# Minibinder variants against Halobacteria molybdopterin-guanine dinucleotide biosynthesis protein A

Target sequence: MTGEDPPSYDTEELSDTLETDPRADPDVVGVVLAGGTSSRFGEANKLLADVDGESLVRHATRTLLRADLSAVVVVVGYEAESVRAVLSDLDVRVVTNPDYEDGLSTTVTTGLRAVGSADAVVFLPGDMPSVDPTTVEHLIDAYRAGVGTAIAAAYDGHRGNPVLFDRTHFDALRAVEGDVGGRPVFVASDDSALIDVPDPGVLMDIDTLEDLQ

Starting binder sequence: RVPSSWREARENRTKEQVVENYRKVFLRALEAFLEAARNGGRKEFERQARVLIFAGSLLRRAIREAQ

Predicted starting complex, target first:
């Protein structure tokens, strides 16, 4: 045998196989990570701070709602009732992380519990009000194009947020402990990629009152 | 309107400015690809190749939308 596999694959047979491949229309859920405290923001909860008449957490949530995601989940923790109240009119699912004091990893795990059988998740911290919805669309498009299974937005070569994870990473994400999110999973993966975007908002989180000025 | 908002300037960008922003993104991806070709292993080279192709598709789309 000369190793000539049949190039005689039937075009109709191949076409049928491609039509059943789910990568063309993935189920991607957005998760706003809004469980943490605001230790460097003075005594106020930074997620409730106003920018342009909207709280930080509302800005972040709207970014995901404006993208082509199948659903948006917001994970709340510190002062959960107050944070939930400012989201009450939005088309989102709000879930409470009672273990938020144990670190960011518990907020990630709570979000993963809510995404169920989704093909992928997009994480966006609730203190990042400046991310463009187009950036989220670029991550989804890169995922569809097979660029990687862990994809982070970057600006000028610097890794930022949001970050997309295919469900093949969910068990690793659940195993992270402490005040750490998805970064160890992203760095460890052989199939991770940075996607530079023309959106400096991917690097802009709000940590102090001066950041609002 | 909002002086501290990076987004405010983007809403008023010309189509030429948008294309230029995606050109800079593409050129950075090209630099990373060339670095991977010179000094990277096979995995890094393949990763940067996929990123470069995707960045090119974004630039092509931006150019088409500007016409």
């Amino acid at each position: 045998m000369t190793g000539e596999d049949p190039p005689s694959y039937d075009t109709e047979e191949l076409s049928d196989t491609l039509e059943t491949d789910p990568r063309a229309d993935p189920d991607v859920v957005g998760v706003v990570l809004a469980g943490g405290t605001s230790s460097r923001f003075g005594e106020a909860n930074k997620l409730l701070a106003d920018v342009d008449g909207e709280s930080l957490v509302r800005h972040a949530t709207r970014t995901l709602l404006r993208a082509d995601l199948s659903a948006v989940v917001v994970v709340v923790g510190y002062e959960a009732e107050s944070v939930r109240a400012v989201l009450s009119d939005l088309d989102v699912r709000v879930v409470t992380n009672p273990d938020y004091e144990d670190g960011l990893s518990t907020t990630v795990t709570t979000g993963l519990r809510a995404v169920g059988s989704a093909d992928a998740v997009v994480f966006l911290p609730g203190d990042m009000p400046s991310v463009d919805p187009t950036t989220v669309e670029h991550l989804i498009d890169a995922y569809r194009a097979g660029v990687g299974t862990a994809i982070a937005a970057a600006y000028d070569g610097h890794r930022g947020n949001p970050v997309l994870f295919d469900r093949t990473h969910f068990d690793a994400l659940r195993a992270v402990e402490g005040d750490v999110g998805g970064r160890p999973v992203f760095v460890a993966s052989d199939d991770s990629a940075l996607i530079d975007v023309p959106d400096p908002g991917v690097l802009m989180d709000i940590d102090t009152l001066e950041d609002l000025q | 309107r909002v002086p501290s908002s990076w987004r405010e300037a983007r809403e008023n960008r010309t189509k030429e400015q948008v294309v230029e922003n995606y050109r800079k993104v593409f050129l950075r991806a090209l630099e990373a690809f060339l670095e991977a070709a010179r000094n990277g292993g096979r995995k890094e080279f393949e990763r940067q190749a996929r990123v470069l192709i995707f960045a090119g598709s974004l630039l092509r789309r931006a150019i088409r939308e500007a016409q």

All structures and changes in binding described here were computed predictions, and none was confirmed by measurement.

## Helix 3 and the target surface around His138

Step 1, K43R/L58Y, was predicted to be strongly deleterious relative to the template (the best design so far, here the starting sequence). In binder helix 3, Lys43 had formed a salt bridge with target Asp190, and Leu58 had rested against target His138. The variant could not be placed reliably on the target. Arginine keeps the positive charge, so crowding by the larger tyrosine was a plausible cause, but the edits were not separated. Neither was kept.

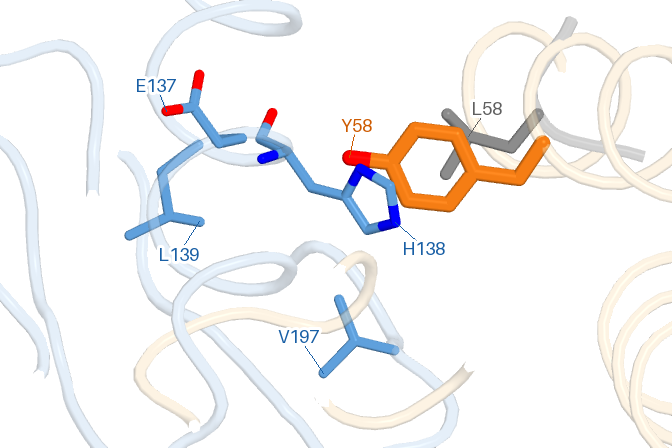
L58Y overlaid on the template's pose, with the old side chain in gray, the new one in orange, and target Glu137, His138, Leu139 and Val197 in blue. Throughout, dashed lines are the polar contacts of just the one model drawn; some don't hold up in repeat predictions, and the text doesn't count them.

Step 2, F54G, left the design far less likely to bind, by the model. Binder Phe54, in helix 3, had lain against target His138, Asp141, Ala142, Val147 and Ile195, spanning a helix, a loop and a strand. No dependable pose emerged with glycine, which probably left this patch uncovered and may also have loosened the binder's helix. Phe54 stayed.

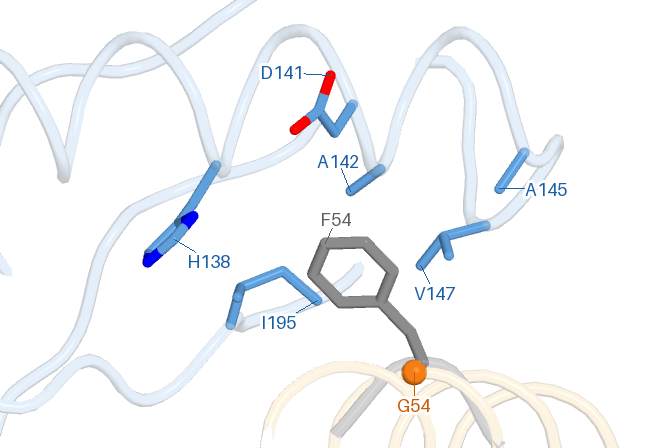
F54G on the template's pose, facing target His138, Asp141, Ala142, Val147 and Ile195.

In step 3, R50T was predicted to weaken binding and was dropped. Arg50 of binder helix 3 had leaned on target Val147, and the variant's position was uncertain. Threonine probably lacked the reach of arginine's long side chain, and its branched shape is also less suited to a helix.

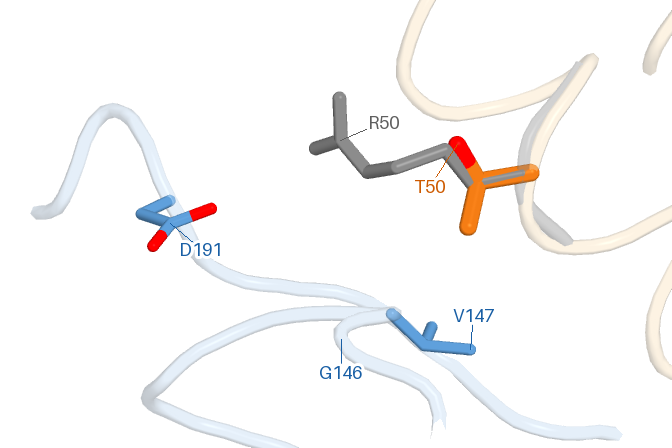
R50T on the template's pose, near target Gly146, Val147 and Asp191.

Step 4 combined R10Y/F54S and was predicted to weaken binding greatly. Binder Arg10, in helix 1, had no stable target partner at this stage, whereas Phe54 covered the patch around target Ala142 and Ile195. The model found no convincing complex. A small polar serine seemed a poor substitute for the ring, although the tyrosine's share was unknown. The template was unchanged.

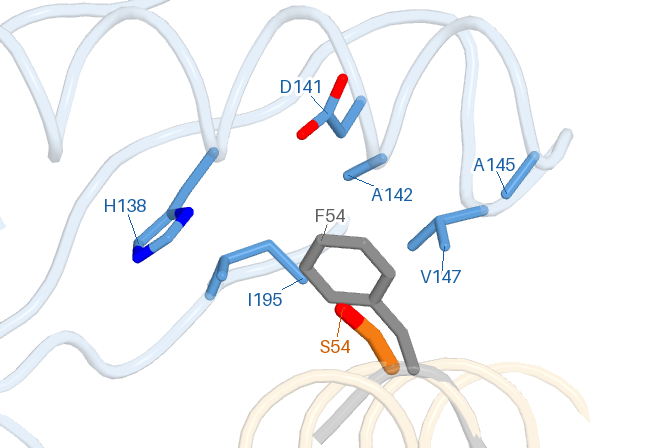
F54S on the template's pose, opposite target His138, Ala142, Val147 and Ile195.

F54Y, in step 5, was predicted to be highly deleterious and was discarded. Tyrosine adds only a hydroxyl to the binder's ring, yet the design no longer docked with any certainty. The site between target His138, Ala142, Val147 and Ile195 may have had no room for that group, or no hydrogen-bond partner to offset its burial.

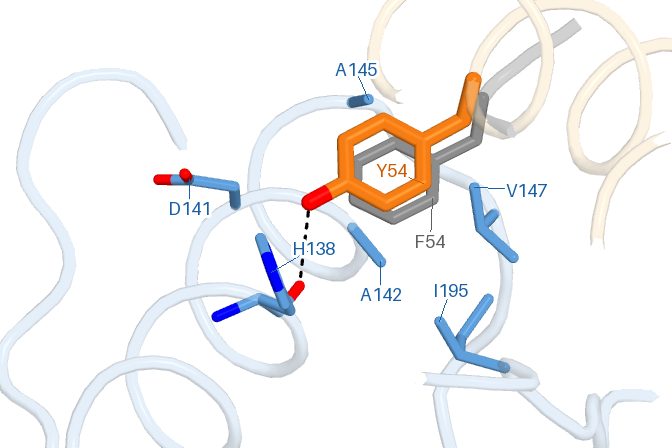
F54Y among target His138, Asp141, Ala142, Val147 and Ile195.

## The two ends of the binder

With R1E/R61Y in step 6, the design was less likely to bind, by the model. At the binder's N-terminus, Arg1 had made no lasting contact, while Glu1 formed a backbone hydrogen bond to target Tyr155. Binder Trp6 also gained a hydrogen bond to the backbone of target Asp211. In helix 3, however, Arg61 had formed a salt bridge with target Asp141, and Tyr61 found no steady partner. The lost charge pair may have outweighed the new bonds, though neither edit was tried alone. Both were set aside.

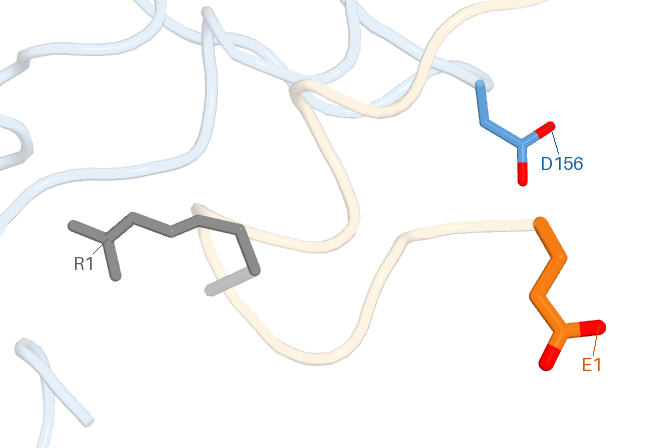
R1E near target Asp156, with the old binder overlaid on the new pose.

In step 7, R7T was predicted to strengthen binding. Neither arginine nor threonine at this helix 1 position touched the target consistently, so direct contacts did not explain the gain. The neighboring binder residue, Trp6, did settle against target Ser130, suggesting that the smaller, uncharged side chain let the helix sit differently. This variant became the template.

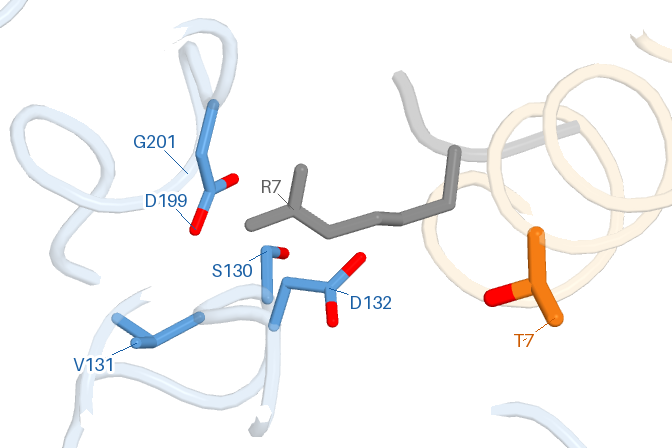
R7T with target Ser130, Val131, Asp132, Asp199 and Gly201.

## Helices 2 and 3 along the target's Ser192–Asp196 strand

Step 8, F54L, was predicted to weaken binding sharply and was not kept. Phe54 had still joined the binder to the patch running from target His138 to Ile195, and leucine gave no trustworthy pose. Hydrophobicity alone appeared insufficient: the site probably needed the broad, flat face of the ring.

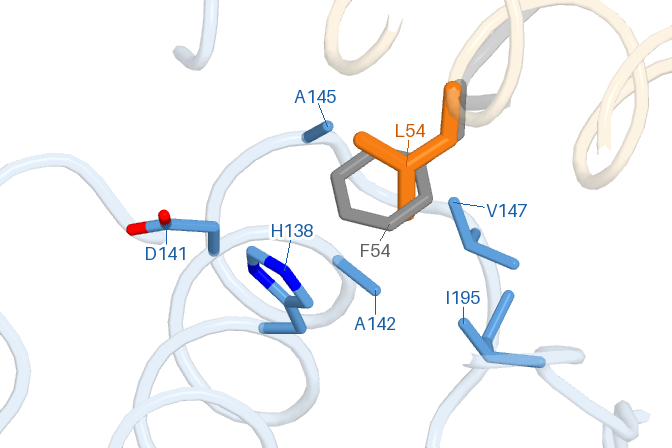
F54L on the template's pose, beside target His138, Ala142, Val147 and Ile195.

V25K/R50H, in step 9, made binding much less likely in the model. Binder Val25, in helix 2, had nestled against target Asp196, Val197 and Pro198. In this template, binder Arg50 lay along target Val147, hydrogen-bonded to its backbone and paired with Asp191. The variant's placement was unresolved. Lysine may have forced a charge into a close-fitting site, while the shorter, mostly neutral histidine would struggle to keep the salt bridge. Either could have caused the loss, and both were dropped.

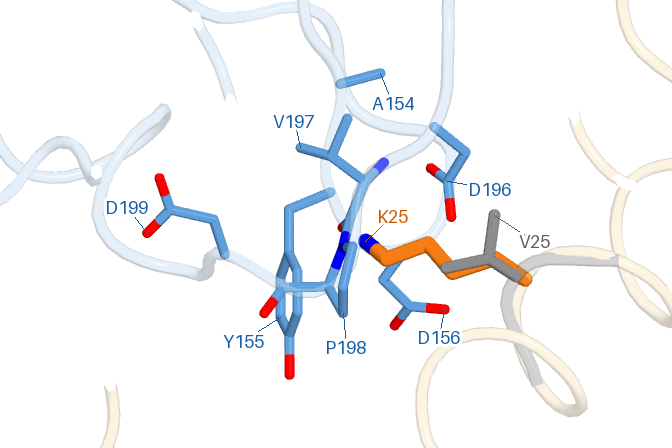
V25K on the template's pose, near target Asp156, Asp196, Val197 and Pro198.

Step 10 introduced W6Y/R28H, which was predicted to be severely deleterious. Binder Trp6 had touched target Ser130, and Arg28 in helix 2 had lain against target Asp156 and Asp196, forming a salt bridge with the former. No reliable complex was obtained. Histidine probably matched these acidic residues poorly, although the smaller ring at position 6 could also have contributed. The template stood.

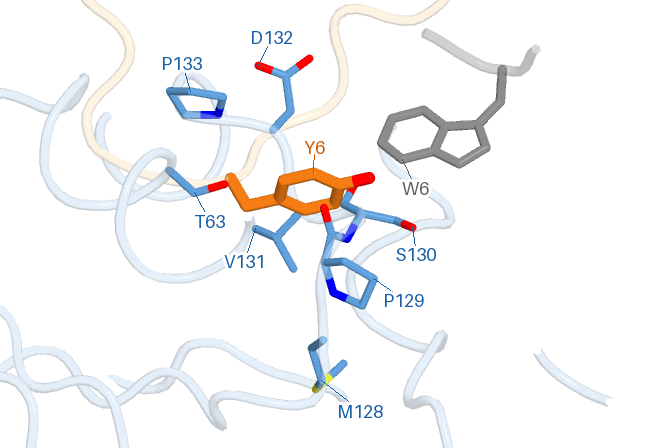
W6Y on the template's pose, alongside target Pro129, Ser130, Val131 and Asp132.

For R47I/F54I in step 11, the prediction was much weaker binding, and neither edit was retained. Arg47 of binder helix 3 had hydrogen-bonded to the backbone of target Asp190 and Ser192 and contacted Ala193. The variant had no well-defined pose. An isoleucine side chain can supply neither those hydrogen bonds nor the flat surface of Phe54, so both edits were plausible causes.

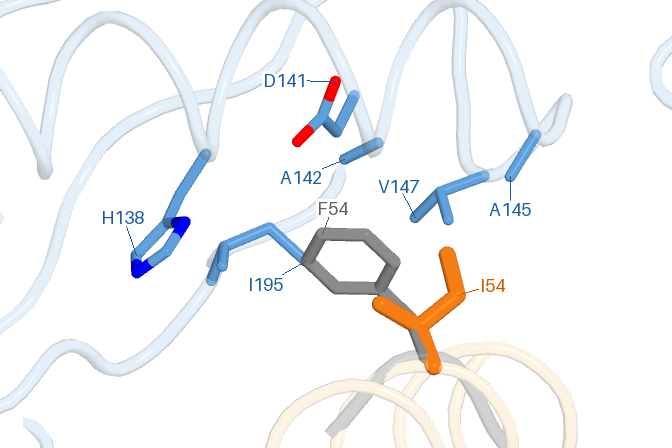
F54I on the template's pose, facing target His138, Ala142, Val147 and Ile195.

Step 12, R28Y, was predicted to be strongly deleterious and was rejected. It removed the binder's positive charge beside target Asp156 and Asp196, and the model could no longer settle on a binding mode. This single edit suggested that a large side chain with a hydroxyl could not stand in for arginine's charge and flexible reach.

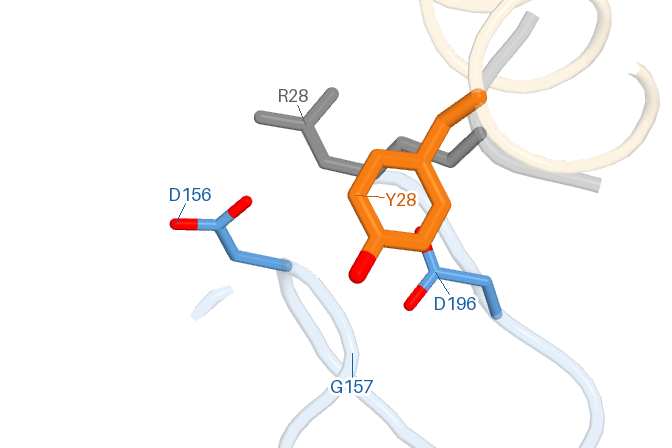
R28Y on the template's pose, with target Asp156, Gly157 and Asp196.

After S4A/R28E in step 13, the design was far less likely to bind, by the model. Binder Ser4, in helix 1, had contacted target Asp52, while Arg28 had paired with target Asp156. The new pose was too uncertain to read. Repulsion between Glu28 and the target's aspartates would fit the other losses at this position, though an effect of Ala4 could not be excluded. Neither edit went forward.

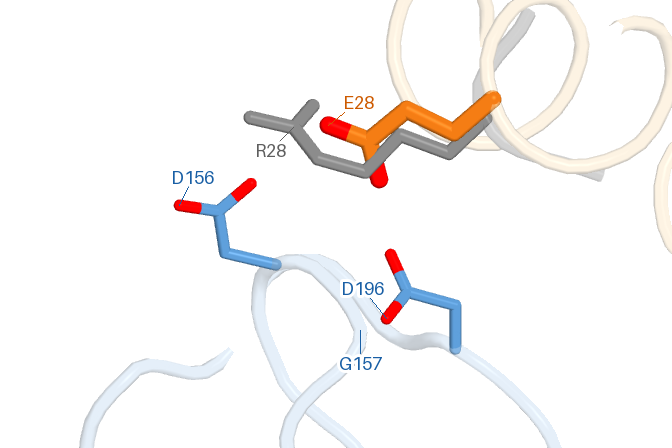
R28E on the template's pose, next to target Asp156, Gly157 and Asp196.

## Helices 1 and 2 at the target's Pro198 loop

Step 14 combined R10Y/R47K and was predicted to strengthen binding greatly. Binder Arg10 had formed a salt bridge with target Asp199 in this template. Tyr10 instead hydrogen-bonded to target Asp132 and lay against Asp132, Pro198, Asp199 and Pro200. Binder Lys47 kept the bond to the backbone of target Ser192, lost the one to Asp190, and touched Ser192 and Ala193. The binder also shifted, moving its Trp6 from target Ser130 to Pro200.

Aromatic rings pack well against prolines, so Tyr10 offered a plausible explanation, but neither edit could be credited alone. Both entered the template. The presence of R10Y here also suggested that F54S had driven the loss in step 4.

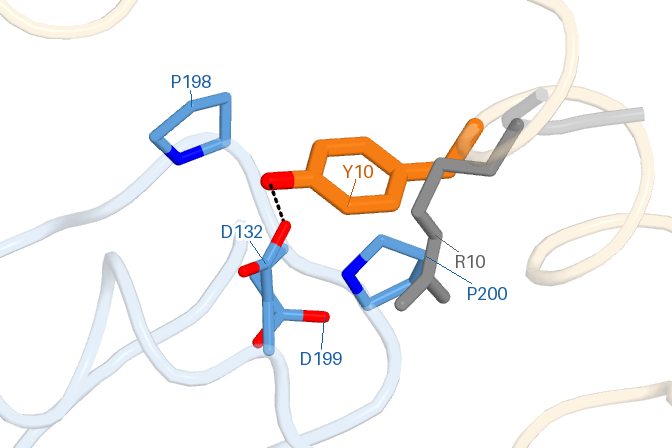
R10Y with target Asp132, Pro198, Asp199 and Pro200, the old binder overlaid on the new pose.

V25P, in step 15, was predicted to be deleterious. Binder Pro25 still met target Asp196 and Val197 but lacked valine's contact with Pro198. Proline also has no backbone amide hydrogen and may have distorted helix 2. Val25 was retained.

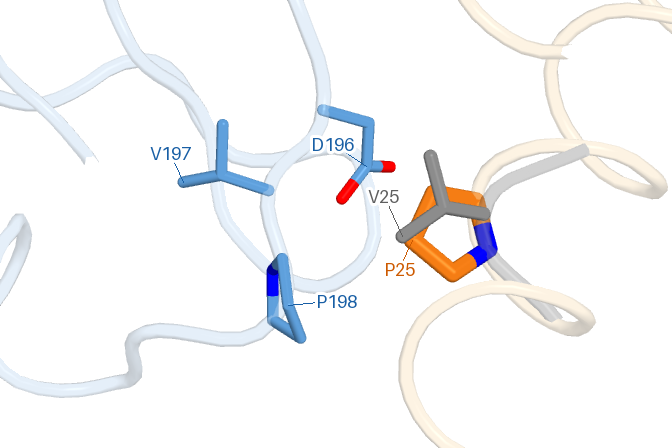
V25P against target Asp196, Val197 and Pro198.

Step 16, Y10E, was predicted to weaken binding drastically and was discarded. Binder Tyr10 had linked target Asp132 to the Pro198–Pro200 stretch, and glutamate yielded no credible pose. The edit removed the ring and probably put a negative charge near target Asp132 and Asp199. This supported the importance of position 10 without distinguishing lost packing from repulsion.

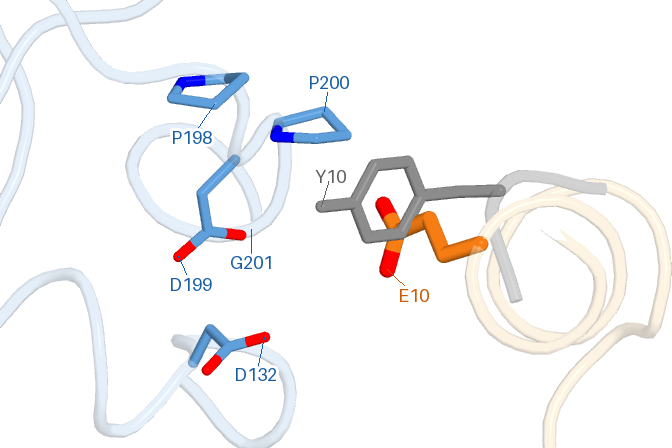
Y10E beside target Asp132, Pro198, Asp199 and Pro200.

In step 17, R1F/R13K was predicted to be neutral. Both positions lay in binder loops. Arg1 had touched target Asp211, while Phe1 had no persistent contact. Arg13 had formed a salt bridge with target Asp132, while Lys13 only grazed Pro198. The pose moved, separating binder Trp6 from target Pro200 and binder Tyr10 from target Asp199. The contacts did not explain why these losses cost so little. The template stayed as it was.

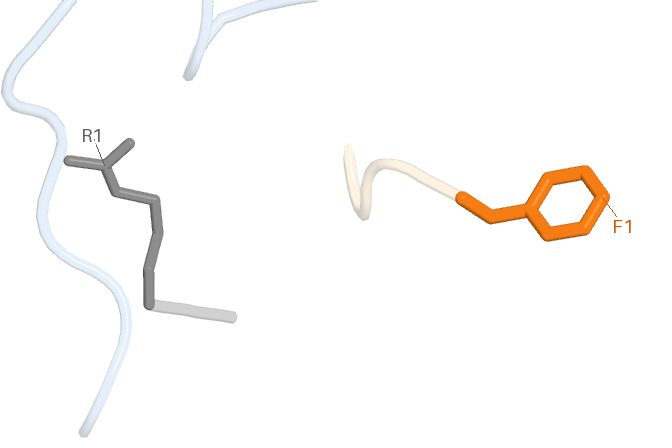
R1F with the old binder overlaid on the new pose and no target residue near enough to draw.

W6E/T7L, in step 18, made the design more likely to bind, by the model. In binder helix 1, Trp6 had rested on target Tyr155 and Pro200. Glu6 gave up Pro200 but stayed against Tyr155 and hydrogen-bonded to it. Binder Thr7 had reached only target Met204, whereas Leu7 contacted Ser130, Pro200 and Met204. The pair may have divided the work better, with leucine covering the nonpolar surface and glutamate taking a polar partner. Their separate effects were unknown, and both were kept.

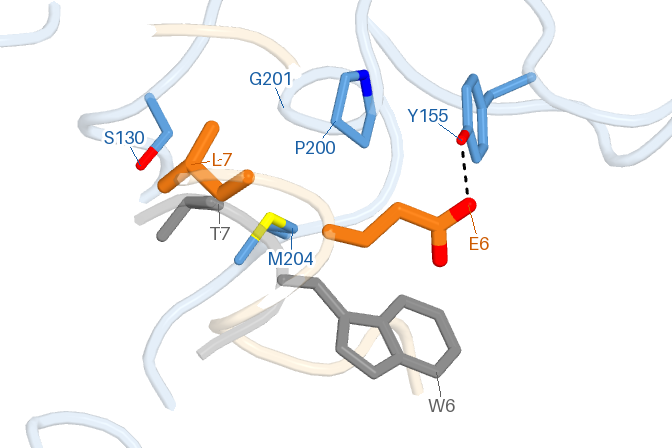
W6E/T7L with target Ser130, Tyr155, Pro200, Gly201 and Met204.

## The whole interface

The best design overall came from step 18. It carried W6E/R7L/R10Y/R47K relative to the start and was predicted to be far more likely to bind, with a confidently modelled interface.

Final binder sequence: RVPSSELEAYENRTKEQVVENYRKVFLRALEAFLEAARNGGRKEFEKQARVLIFAGSLLRRAIREAQ

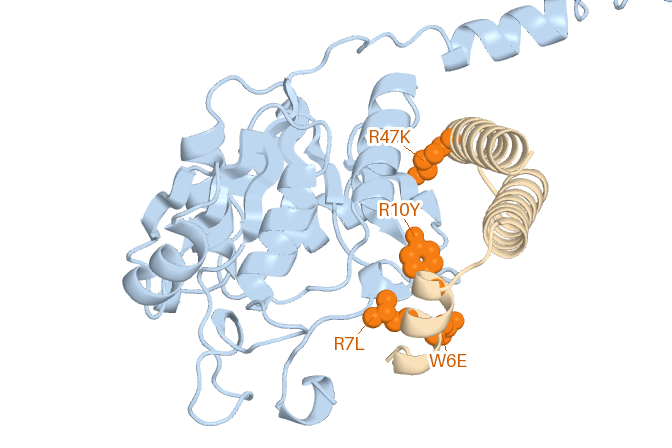
The final complex, with the target in pale blue, the binder in pale orange and the side chains that differ from the start as orange spheres.

The predictions favored a binder with phenylalanine at position 54, on the patch formed by target His138, Asp141, Ala142, Val147 and Ile195. They also favored a compact nonpolar valine at 25, against target Asp196–Pro198. In helix 1, the preferred combination placed Tyr10 between target Asp132 and the Pro198 loop, Leu7 on target Pro200 and Met204, and Glu6 at target Tyr155, although each arrived in a paired edit.

Around these contacts, the model preferred long, positively charged side chains facing the acidic target. Single edits supported binder Arg28, at target Asp156 and Asp196, and binder Arg50, at target Val147 and Asp191. Evidence for binder Lys43 and Arg61, opposite target Asp190 and Asp141, came only from paired edits, as did that for Lys47 at the target's Ser192 backbone and the nonpolar Leu58 on target His138.

The predictions argued against shrinking the side chain at binder position 54 or adding a hydroxyl to it, removing the charge at 28, shortening 50, putting proline at 25, and placing an acidic residue at 10 or, probably, 28, where it would face the target's aspartates.